# Fitting a minibinder to a fungal neddylation protein

The surface covered by our binder is mostly helical, with aliphatic and aromatic side chains interspersed with polar and charged ones. It belongs to the Defective in cullin neddylation protein of Monilinia fructicola, and our 76-residue minibinder meets it with two helices. Every structure and binding outcome here comes from computation rather than experiment.

Target sequence: MPLTGSQRSILHQFMQISGASERTGTRILKATGWKLDAACDSFFQANGNSSVQAKETESLTKLFESYRTFSDEVDTVGVDGTMKYFGDDLGINLEGVEFLIPCEIIQVPAIGEMTKSGFVEGWKKLGLDTLPKQKSYIEKALNSLSVDTELFKRVYKHTFICAREKGQKALFIRKCQCILGTAVQQARATMEDCLNELDSVMVGILNTELEQKCEQRFMEPNISIPCEDNGG

Starting binder and initial lead: GRRRRRRRRRRRRRRFRLSFLRAALRLFRLFREELDKEENSGGEDIQKAKRILEAQIAFIESQIRRVEEELKEEDE

Computed backbone of the complex, before any changes:
């Protein structure tokens, strides 16, 4: 699909004016009938939002990288940087519910680490590319937690995923069976049914979705465990 | 030297996890209390939700005790 000489000339003019790539320029010019003025209007109007997001991406990337240490894995901030970010720079109470809100926004994969993609994309969705903006939002979100049911649901679900360590899924299933006093057969069916009914009954307060790794426990026959029903 | 840095790093990681677990426990207990405020909304569905939440709370409490135990052993 080669461009004509006239089209290529218009494309190069557009690229000079806009800074767009050849692929982007060709797409926009095709959409606007190869009229340079219309393509520029379309690009700068649409790119107003794209330019803002690019600046936010750059700002958030720089912020994330400032927490990395030499020993951190690629695109990951470990425990030291994570503690500095949440405890020192955001200044939040690490034993308070307000700690769980940014953990969910960033989609931390485990306690004591955060990923570049989670950090940048999580805050970018909210347009919060600086520490003061992030801190202000966390305070507002904390005050809204009891009435914003979608926020509460997301925080609740993510928090429990993070509370588990690798390999603890089977232990949780056995603990649930002991606490509920449920026979092995009923425990497998009851857990899935309860999660589905939590969605339908608890709309607005509590909504949990099991990740695939949590649901995998249902495929094993369980050995009954003596129940340790003492406040543990 | 190097052993002392690794021990301090492991201890710091455990303290951070303990803080998170305590925050999680506060959130889950708040949820559990909200379920008690639900007036008789079909009974069985709410009771199932309470049981699941109580199991999650018990799990988090057990994780807290485990981390507290690990921190005690490192202090010795």
């Amino acid at each position: 699909m080669p461009l004509t000489g006239s089209q290529r000339s218009i494309l190069h003019q557009f690229m000079q004016i806009s800074g767009a790539s050849e692929r982007t320029g060709t797409r926009i010019l095709k959409a606007t009938g190869w009229k340079l003025d219309a393509a520029c209007d379309s690009f700068f109007q649409a790119n107003g939002n794209s330019s803002v997001q690019a600046k936010e991406t750059e700002s958030l990337t720089k912020l994330f990288e400032s927490y990395r240490t030499f020993s951190d894995e690629v695109d990951t901030v470990g425990v030291d940087g994570t503690m500095k970010y949440f405890g020192d720079d955001l200044g939040i109470n690490l034993e308070g519910v307000e700690f769980l809100i940014p953990c969910e926004i960033i989609q931390v994969p485990a306690i004591g680490e955060m990923t570049k993609s989670g950090f940048v994309e999580g805050w970018k969705k909210l347009g919060l590319d600086t520490l003061p903006k992030q801190k202000s939002y966390i305070e507002k979100a904390l005050n809204s937690l009891s009435v914003d049911t979608e926020l509460f649901k997301r925080v609740y679900k993510h928090t429990f995923i993070c509370a588990r360590e690798k390999g603890q899924k089977a232990l949780f299933i056995r603990k649930c069976q002991c606490i509920l006093g449920t026979a092995v057969q009923q425990a497998r069916a009851t857990m899935e049914d309860c999660l589905n009914e939590l969605d339908s009954v608890m709309v607005g307060i509590l909504n949990t979705e099991l990740e695939q790794k949590c649901e995998q426990r249902f495929m094993e026959p369980n050995i009954s465990i003596p129940c340790e029903d003492n406040g543990g | 030297g190097r052993r002392r840095r690794r021990r301090r790093r492991r201890r710091r990681r455990r303290r951070f996890r303990l803080s998170f677990l305590r925050a999680a426990l506060r959130l889950f207990r708040l949820f559990r209390e909200e379920l008690d405020k639900e007036e008789n909304s079909g009974g069985e569905d709410i009771q199932k939700a309470k049981r699941i939440l109580e199991a999650q709370i018990a799990f988090i409490e057990s994780q807290i005790r485990r981390v507290e135990e690990e921190l005690k052993e490192e202090d010795e």

## 1. F20→L

Problem: Does F20→L bind the target more tightly than the starting design?

Solution: No, it is predicted to bind far less tightly. On binder helix 1, F20 nestles among the target's F99, L100, C103, I111, T159, C162 and A163. Leucine keeps only F99 and C162, and the binder shifts, suggesting an underfilled pocket.

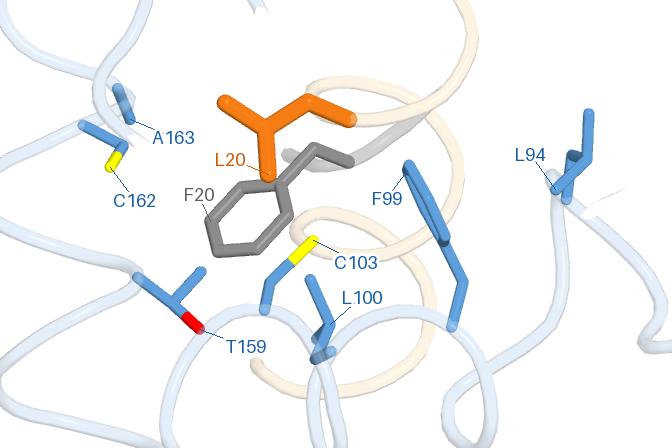
F20→L near target F99 and C162, with the old side chain gray, the new orange and target residues blue. Throughout, dashed lines are the polar contacts of just the one model drawn; a bond that most other predictions lack is treated as absent in the text.

## 2. F20→I

Problem: Is F20→I an improvement or a regression?

Solution: A large predicted regression. Isoleucine reaches only target F99, and the binder moves again. Hydrophobicity alone apparently cannot replace the ring's breadth.

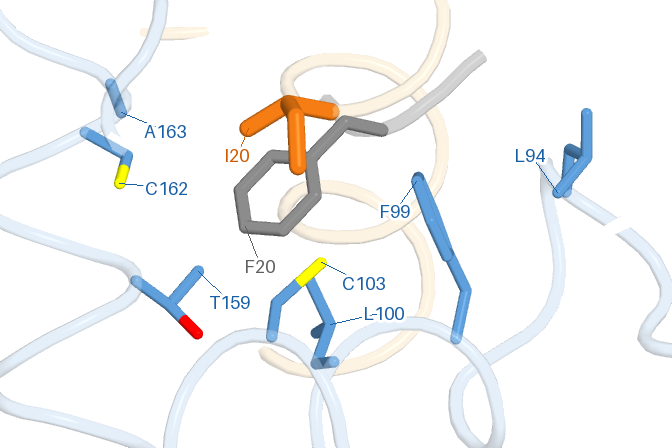
F20→I among target F99, L100 and C103.

## 3. F28→L

Problem: Would you say F28→L binds more tightly or more loosely?

Solution: Far more loosely, by prediction. F28, on helix 1, lies against target Y156, T159 and F160, whereas leucine retains just Y156 as the binder shifts. This aromatic patch seems to prefer a ring too.

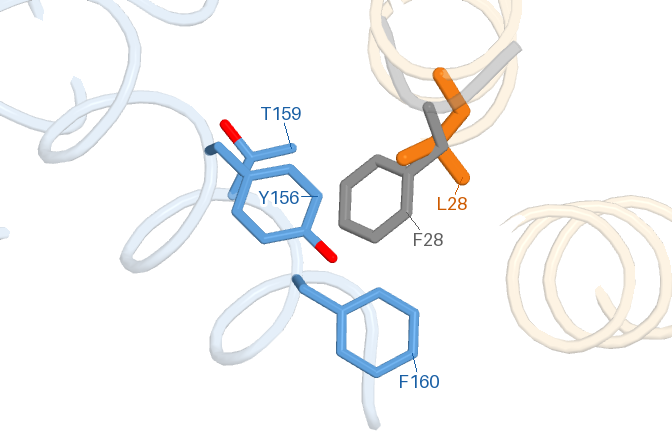
F28→L beside target Y156, T159 and F160.

## 4. A23→S

Problem: Does A23→S bind more tightly than the current lead?

Solution: No, computed binding is weaker. This helix 1 alanine fits against target E95, G96 and L100. Serine keeps L100 and hydrogen-bonds to the backbone of L94 and G96, but binder R22 loses its salt bridge to target E95. The new bonds may not repay that loss and the cost of burying a hydroxyl.

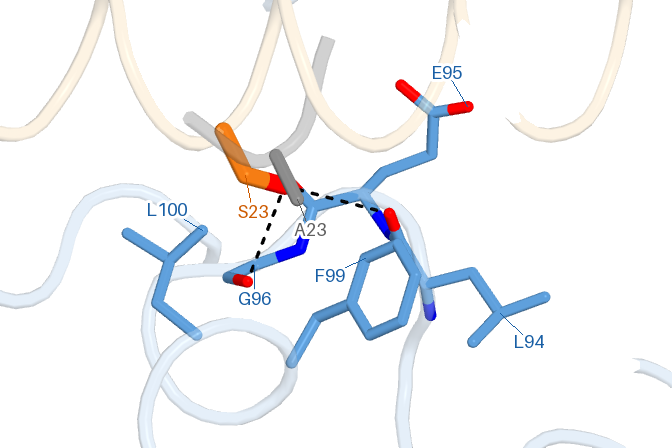
A23→S near target L94, E95, G96 and L100.

## 5. F59→M

Problem: For binding, is F59→M a step forward or back?

Solution: A predicted step forward, making it the current lead. On helix 2, F59 rests on target F160, R164 and Q168, while methionine finds no stable partner in this model. The binder resettles: its L27 gains target Y156 and T159, and its Q63 bonds to the backbone of target A163, though its R17 loses polar contacts. The benefit may come from this repositioning.

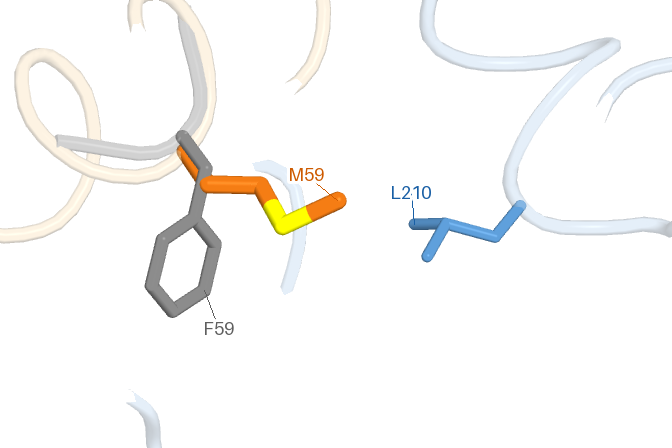
F59→M with target L210, the old binder overlaid on the new pose.

## 6. F20→V

Problem: Can you tell me whether F20→V tightens or loosens binding?

Solution: It greatly loosens predicted binding. Of the ring's target partners, valine keeps only F99, and the pose changes. Every smaller aliphatic replacement tried here appears to leave the pocket partly empty.

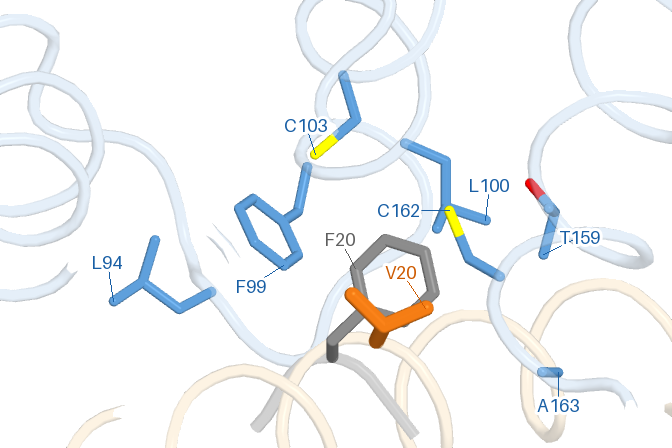
F20→V among target F99, L100 and T159.

## 7. L27→Q

Problem: Does L27→Q hold the target more tightly?

Solution: No, the prediction is far worse. L27, on helix 1, sits among target V97, L100, F152, V155, Y156 and T159. The candidate cannot be placed reliably, so its contacts are unknown, but a polar amide probably suits this oily site poorly.

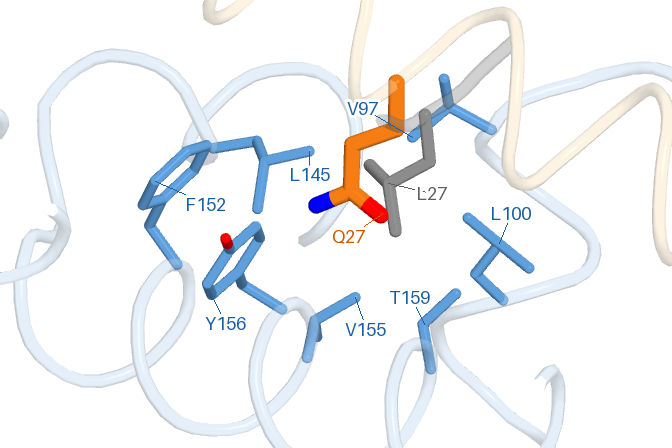
L27→Q with target V97, L100 and F152.

## 8. E34→D

Problem: Is E34→D an improvement or a regression?

Solution: Neither; predicted binding is on par. E34, on helix 1, has no lasting target contact. Aspartate forms a salt bridge with target R188 in a shifted pose, without evident benefit, so the lead stays.

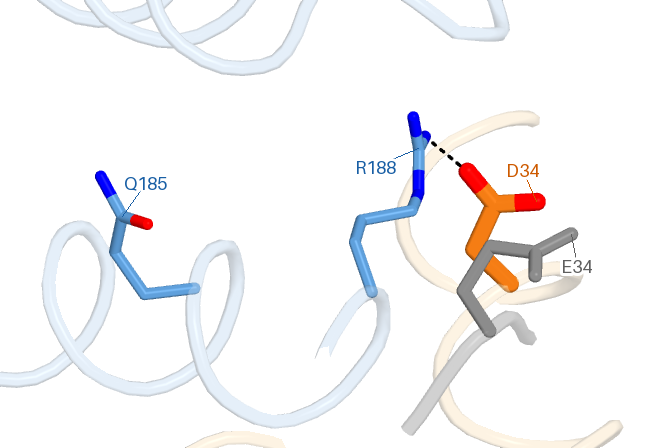
E34→D near target Q185 and R188.

## 9. A24→K

Problem: Would you expect A24→K to bind more tightly or more loosely?

Solution: Far more loosely, the prediction says. This helix 1 alanine just grazes target L100 and T159. Lysine yields no trustworthy placement, plausibly because a long, charged side chain cannot fit there.

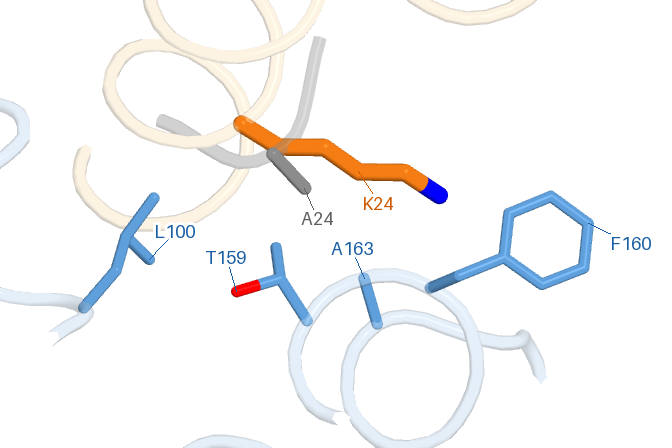
A24→K with target L100, T159 and F160.

## 10. E34→R

Problem: Does E34→R bind more tightly than the current lead?

Solution: Yes, modelled binding is tighter, and the edit joins M59 in the lead. Where glutamate has no regular partner, arginine hydrogen-bonds to the backbone of target S146 and L206 and leans on L206. Its reach and hydrogen-bond donors probably help, as may a shift that brings binder K48 and R51 onto target I179.

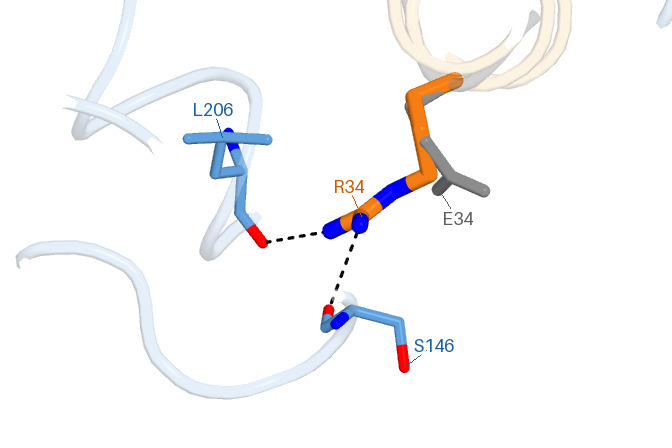
E34→R with target S146 and L206, the old binder overlaid on the new pose.

## 11. K50→E

Problem: Is K50→E a gain or a loss for binding?

Solution: Neither; it is computed to match the lead, which stays. Neither side chain engages the target from this helix 2 position, which may explain why reversing the charge matters little.

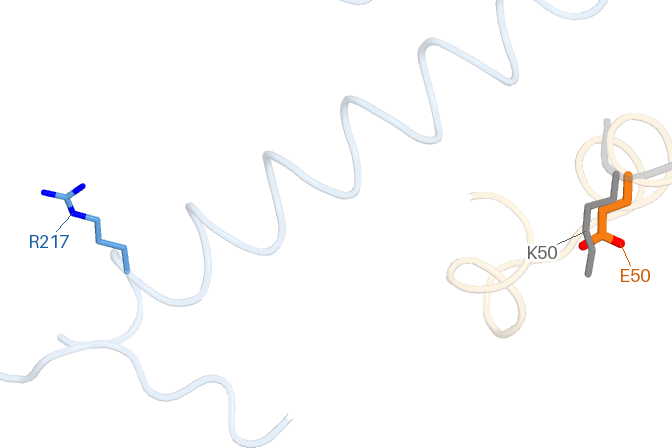
K50→E with target R217.

## 12. Q56→H

Problem: Could you tell me whether Q56→H binds more tightly or more loosely?

Solution: Neither; it is expected to bind about as well. On helix 2, histidine preserves glutamine's hydrogen bond to target Y156 and its packing against Y156, F160 and F172, apparently doing the same job. The lead keeps glutamine.

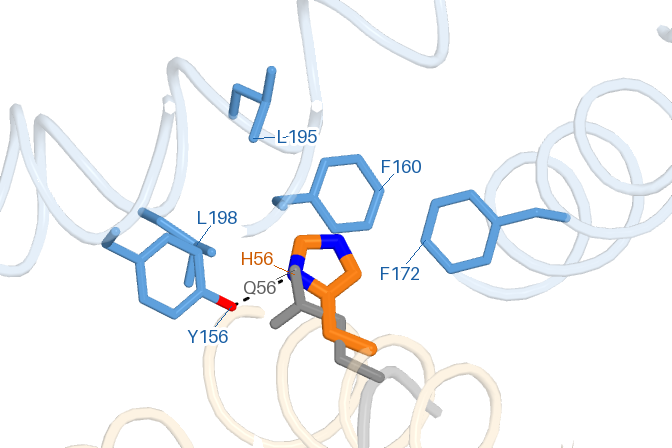
Q56→H beside target Y156, F160 and F172.

## 13. E38→I

Problem: Does E38→I strengthen binding?

Solution: No, predicted binding is about equal, and the edit is left behind. This binder loop glutamate only brushes target T208 and Q212. Isoleucine touches target I205, perhaps too peripheral a contact to matter.

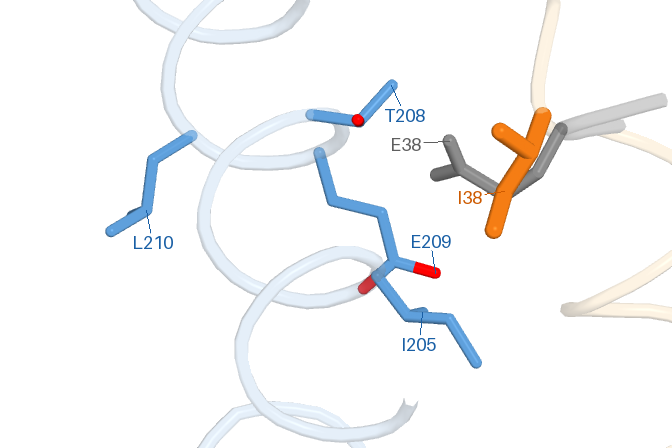
E38→I near target I205, T208 and E209.

## 14. R29→L

Problem: Is R29→L an improvement or a regression?

Solution: Neither; the candidate is predicted to be on par. At this helix 1 position, both residues lack consistent target contact, so the added hydrophobicity probably goes unused.

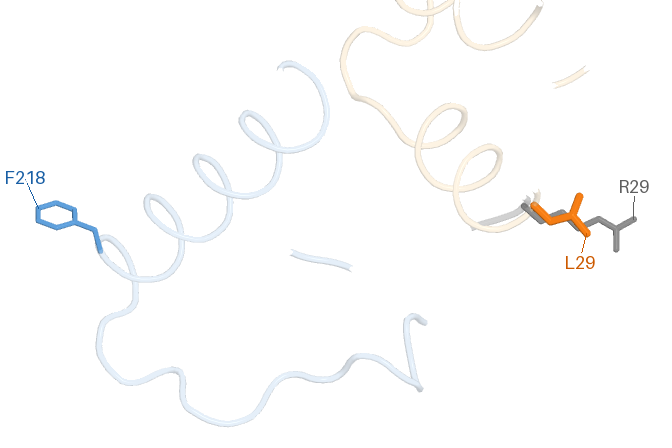
R29→L with target F218.

## 15. R29→I

Problem: Would you say R29→I tightens or loosens binding?

Solution: Neither, by prediction. Isoleucine likewise finds no lasting partner, suggesting that this position contributes little. R29 stays.

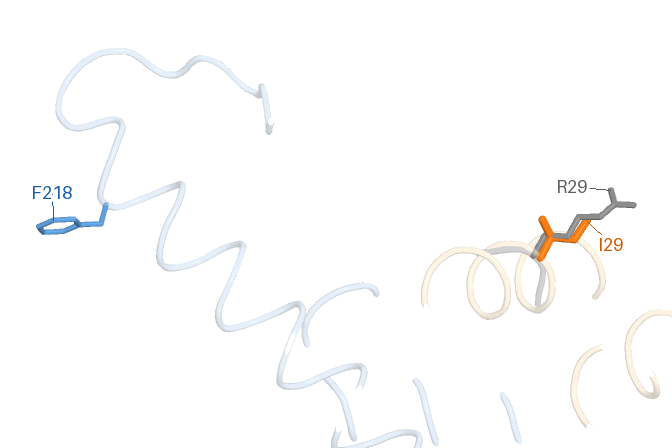
R29→I with target F218.

## 16. L27→F + L30→W + Q63→N

Problem: Does L27→F + L30→W + Q63→N bind more tightly than the current lead?

Solution: Yes, it is predicted to, and all three edits carry forward. On helix 1, F27 keeps target V97, L100, F152 and V155 and adds L145 and Y156. L30 merely skims target V97, whereas W30 lies against S146 and F152. On helix 2, N63 preserves glutamine's hydrogen bonds to target Q168 and the A163 backbone. Fuller aromatic packing is a plausible explanation, but no edit can be credited separately.

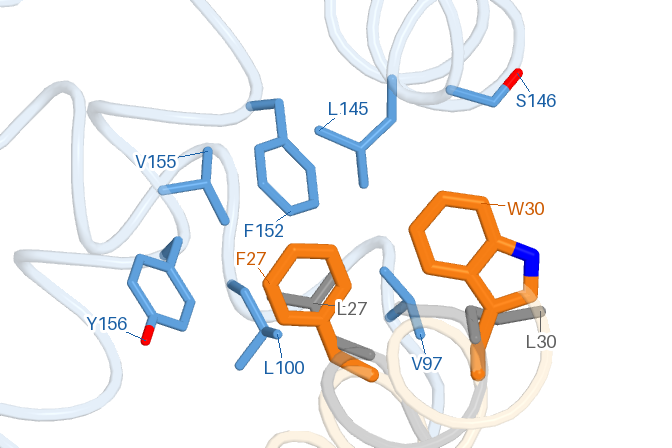
L27→F + L30→W among target L145, S146, F152 and Y156.

## 17. R17→F + S19→A + E38→A

Problem: Is R17→F + S19→A + E38→A a step forward or back?

Solution: Neither; computed binding is level, and the lead stands. On helix 1, R17 bonds to the backbone of target C162 and A163 and forms a salt bridge with E165; phenylalanine instead packs against I111, A163 and E165. Binder A19 touches target L94 as serine does. In the binder loop, A38 meets target I205 and removes a negative charge near target E209. Gains and losses may cancel, or each may be small.

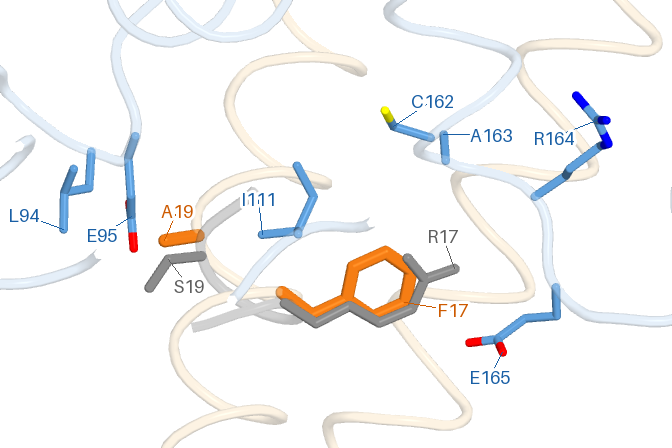
R17→F + S19→A near target L94, I111, A163 and E165.

## 18. Q56→H

Problem: On the lead that now carries F27, W30 and N63, would you expect Q56→H to tighten or loosen binding?

Solution: Neither; predicted binding again holds level. Histidine keeps the hydrogen bond to target Y156 and packing against Y156 and F160, though it loses F172. The retained contacts may suffice, and glutamine stays.

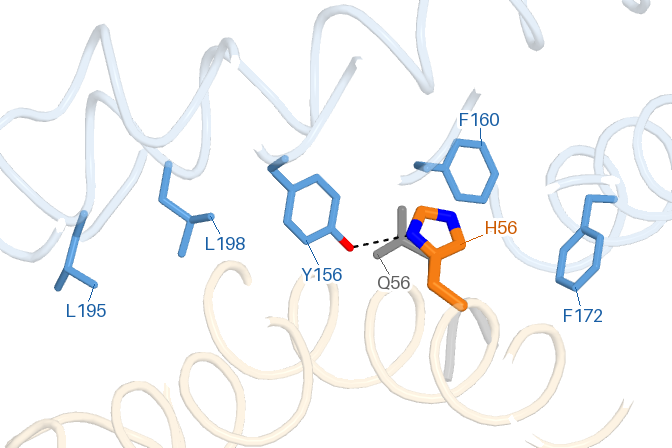
Q56→H beside target Y156, F160 and F172.

## What the target asks of a binder

The best design overall carries L27→F + L30→W + E34→R + F59→M + Q63→N. It is predicted to bind far better than the start, with a confidently modelled interface.

Final sequence: GRRRRRRRRRRRRRRFRLSFLRAALRFFRWFRERLDKEENSGGEDIQKAKRILEAQIAMIESNIRRVEEELKEEDE

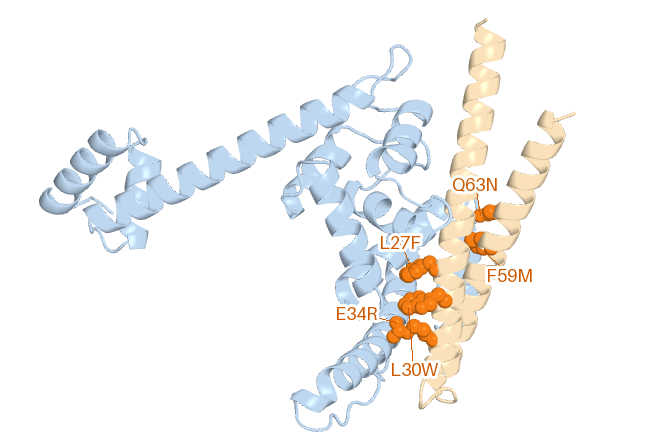
The final complex, with the target pale blue, the binder pale orange and side chains that differ from the start as orange spheres.

The predictions favor an aromatic face on binder helix 1. F20 fills the pocket around target F99 and C162, F28 covers target Y156 and F160, and the unedited F16 and F31 extend this face. Binder position 27 calls for a hydrophobic side chain, with F27 favored in combination with W30 and N63. Between the rings, positions 23 and 24 do best as alanine among the residues tried.

Around that core, the predictions favor arginine at binder position 34, which in the final model reaches target E209 and the S146 backbone, and methionine at 59, which ends up against target F160, Q168 and F172. Binder position 56 accepts glutamine or histidine as a hydrogen-bond partner for target Y156.

They argue against smaller aliphatic residues at binder positions 20 and 28, and against polar or charged ones at 23, 24 and 27. The edits tried at 29, 38 and 50 make little predicted difference.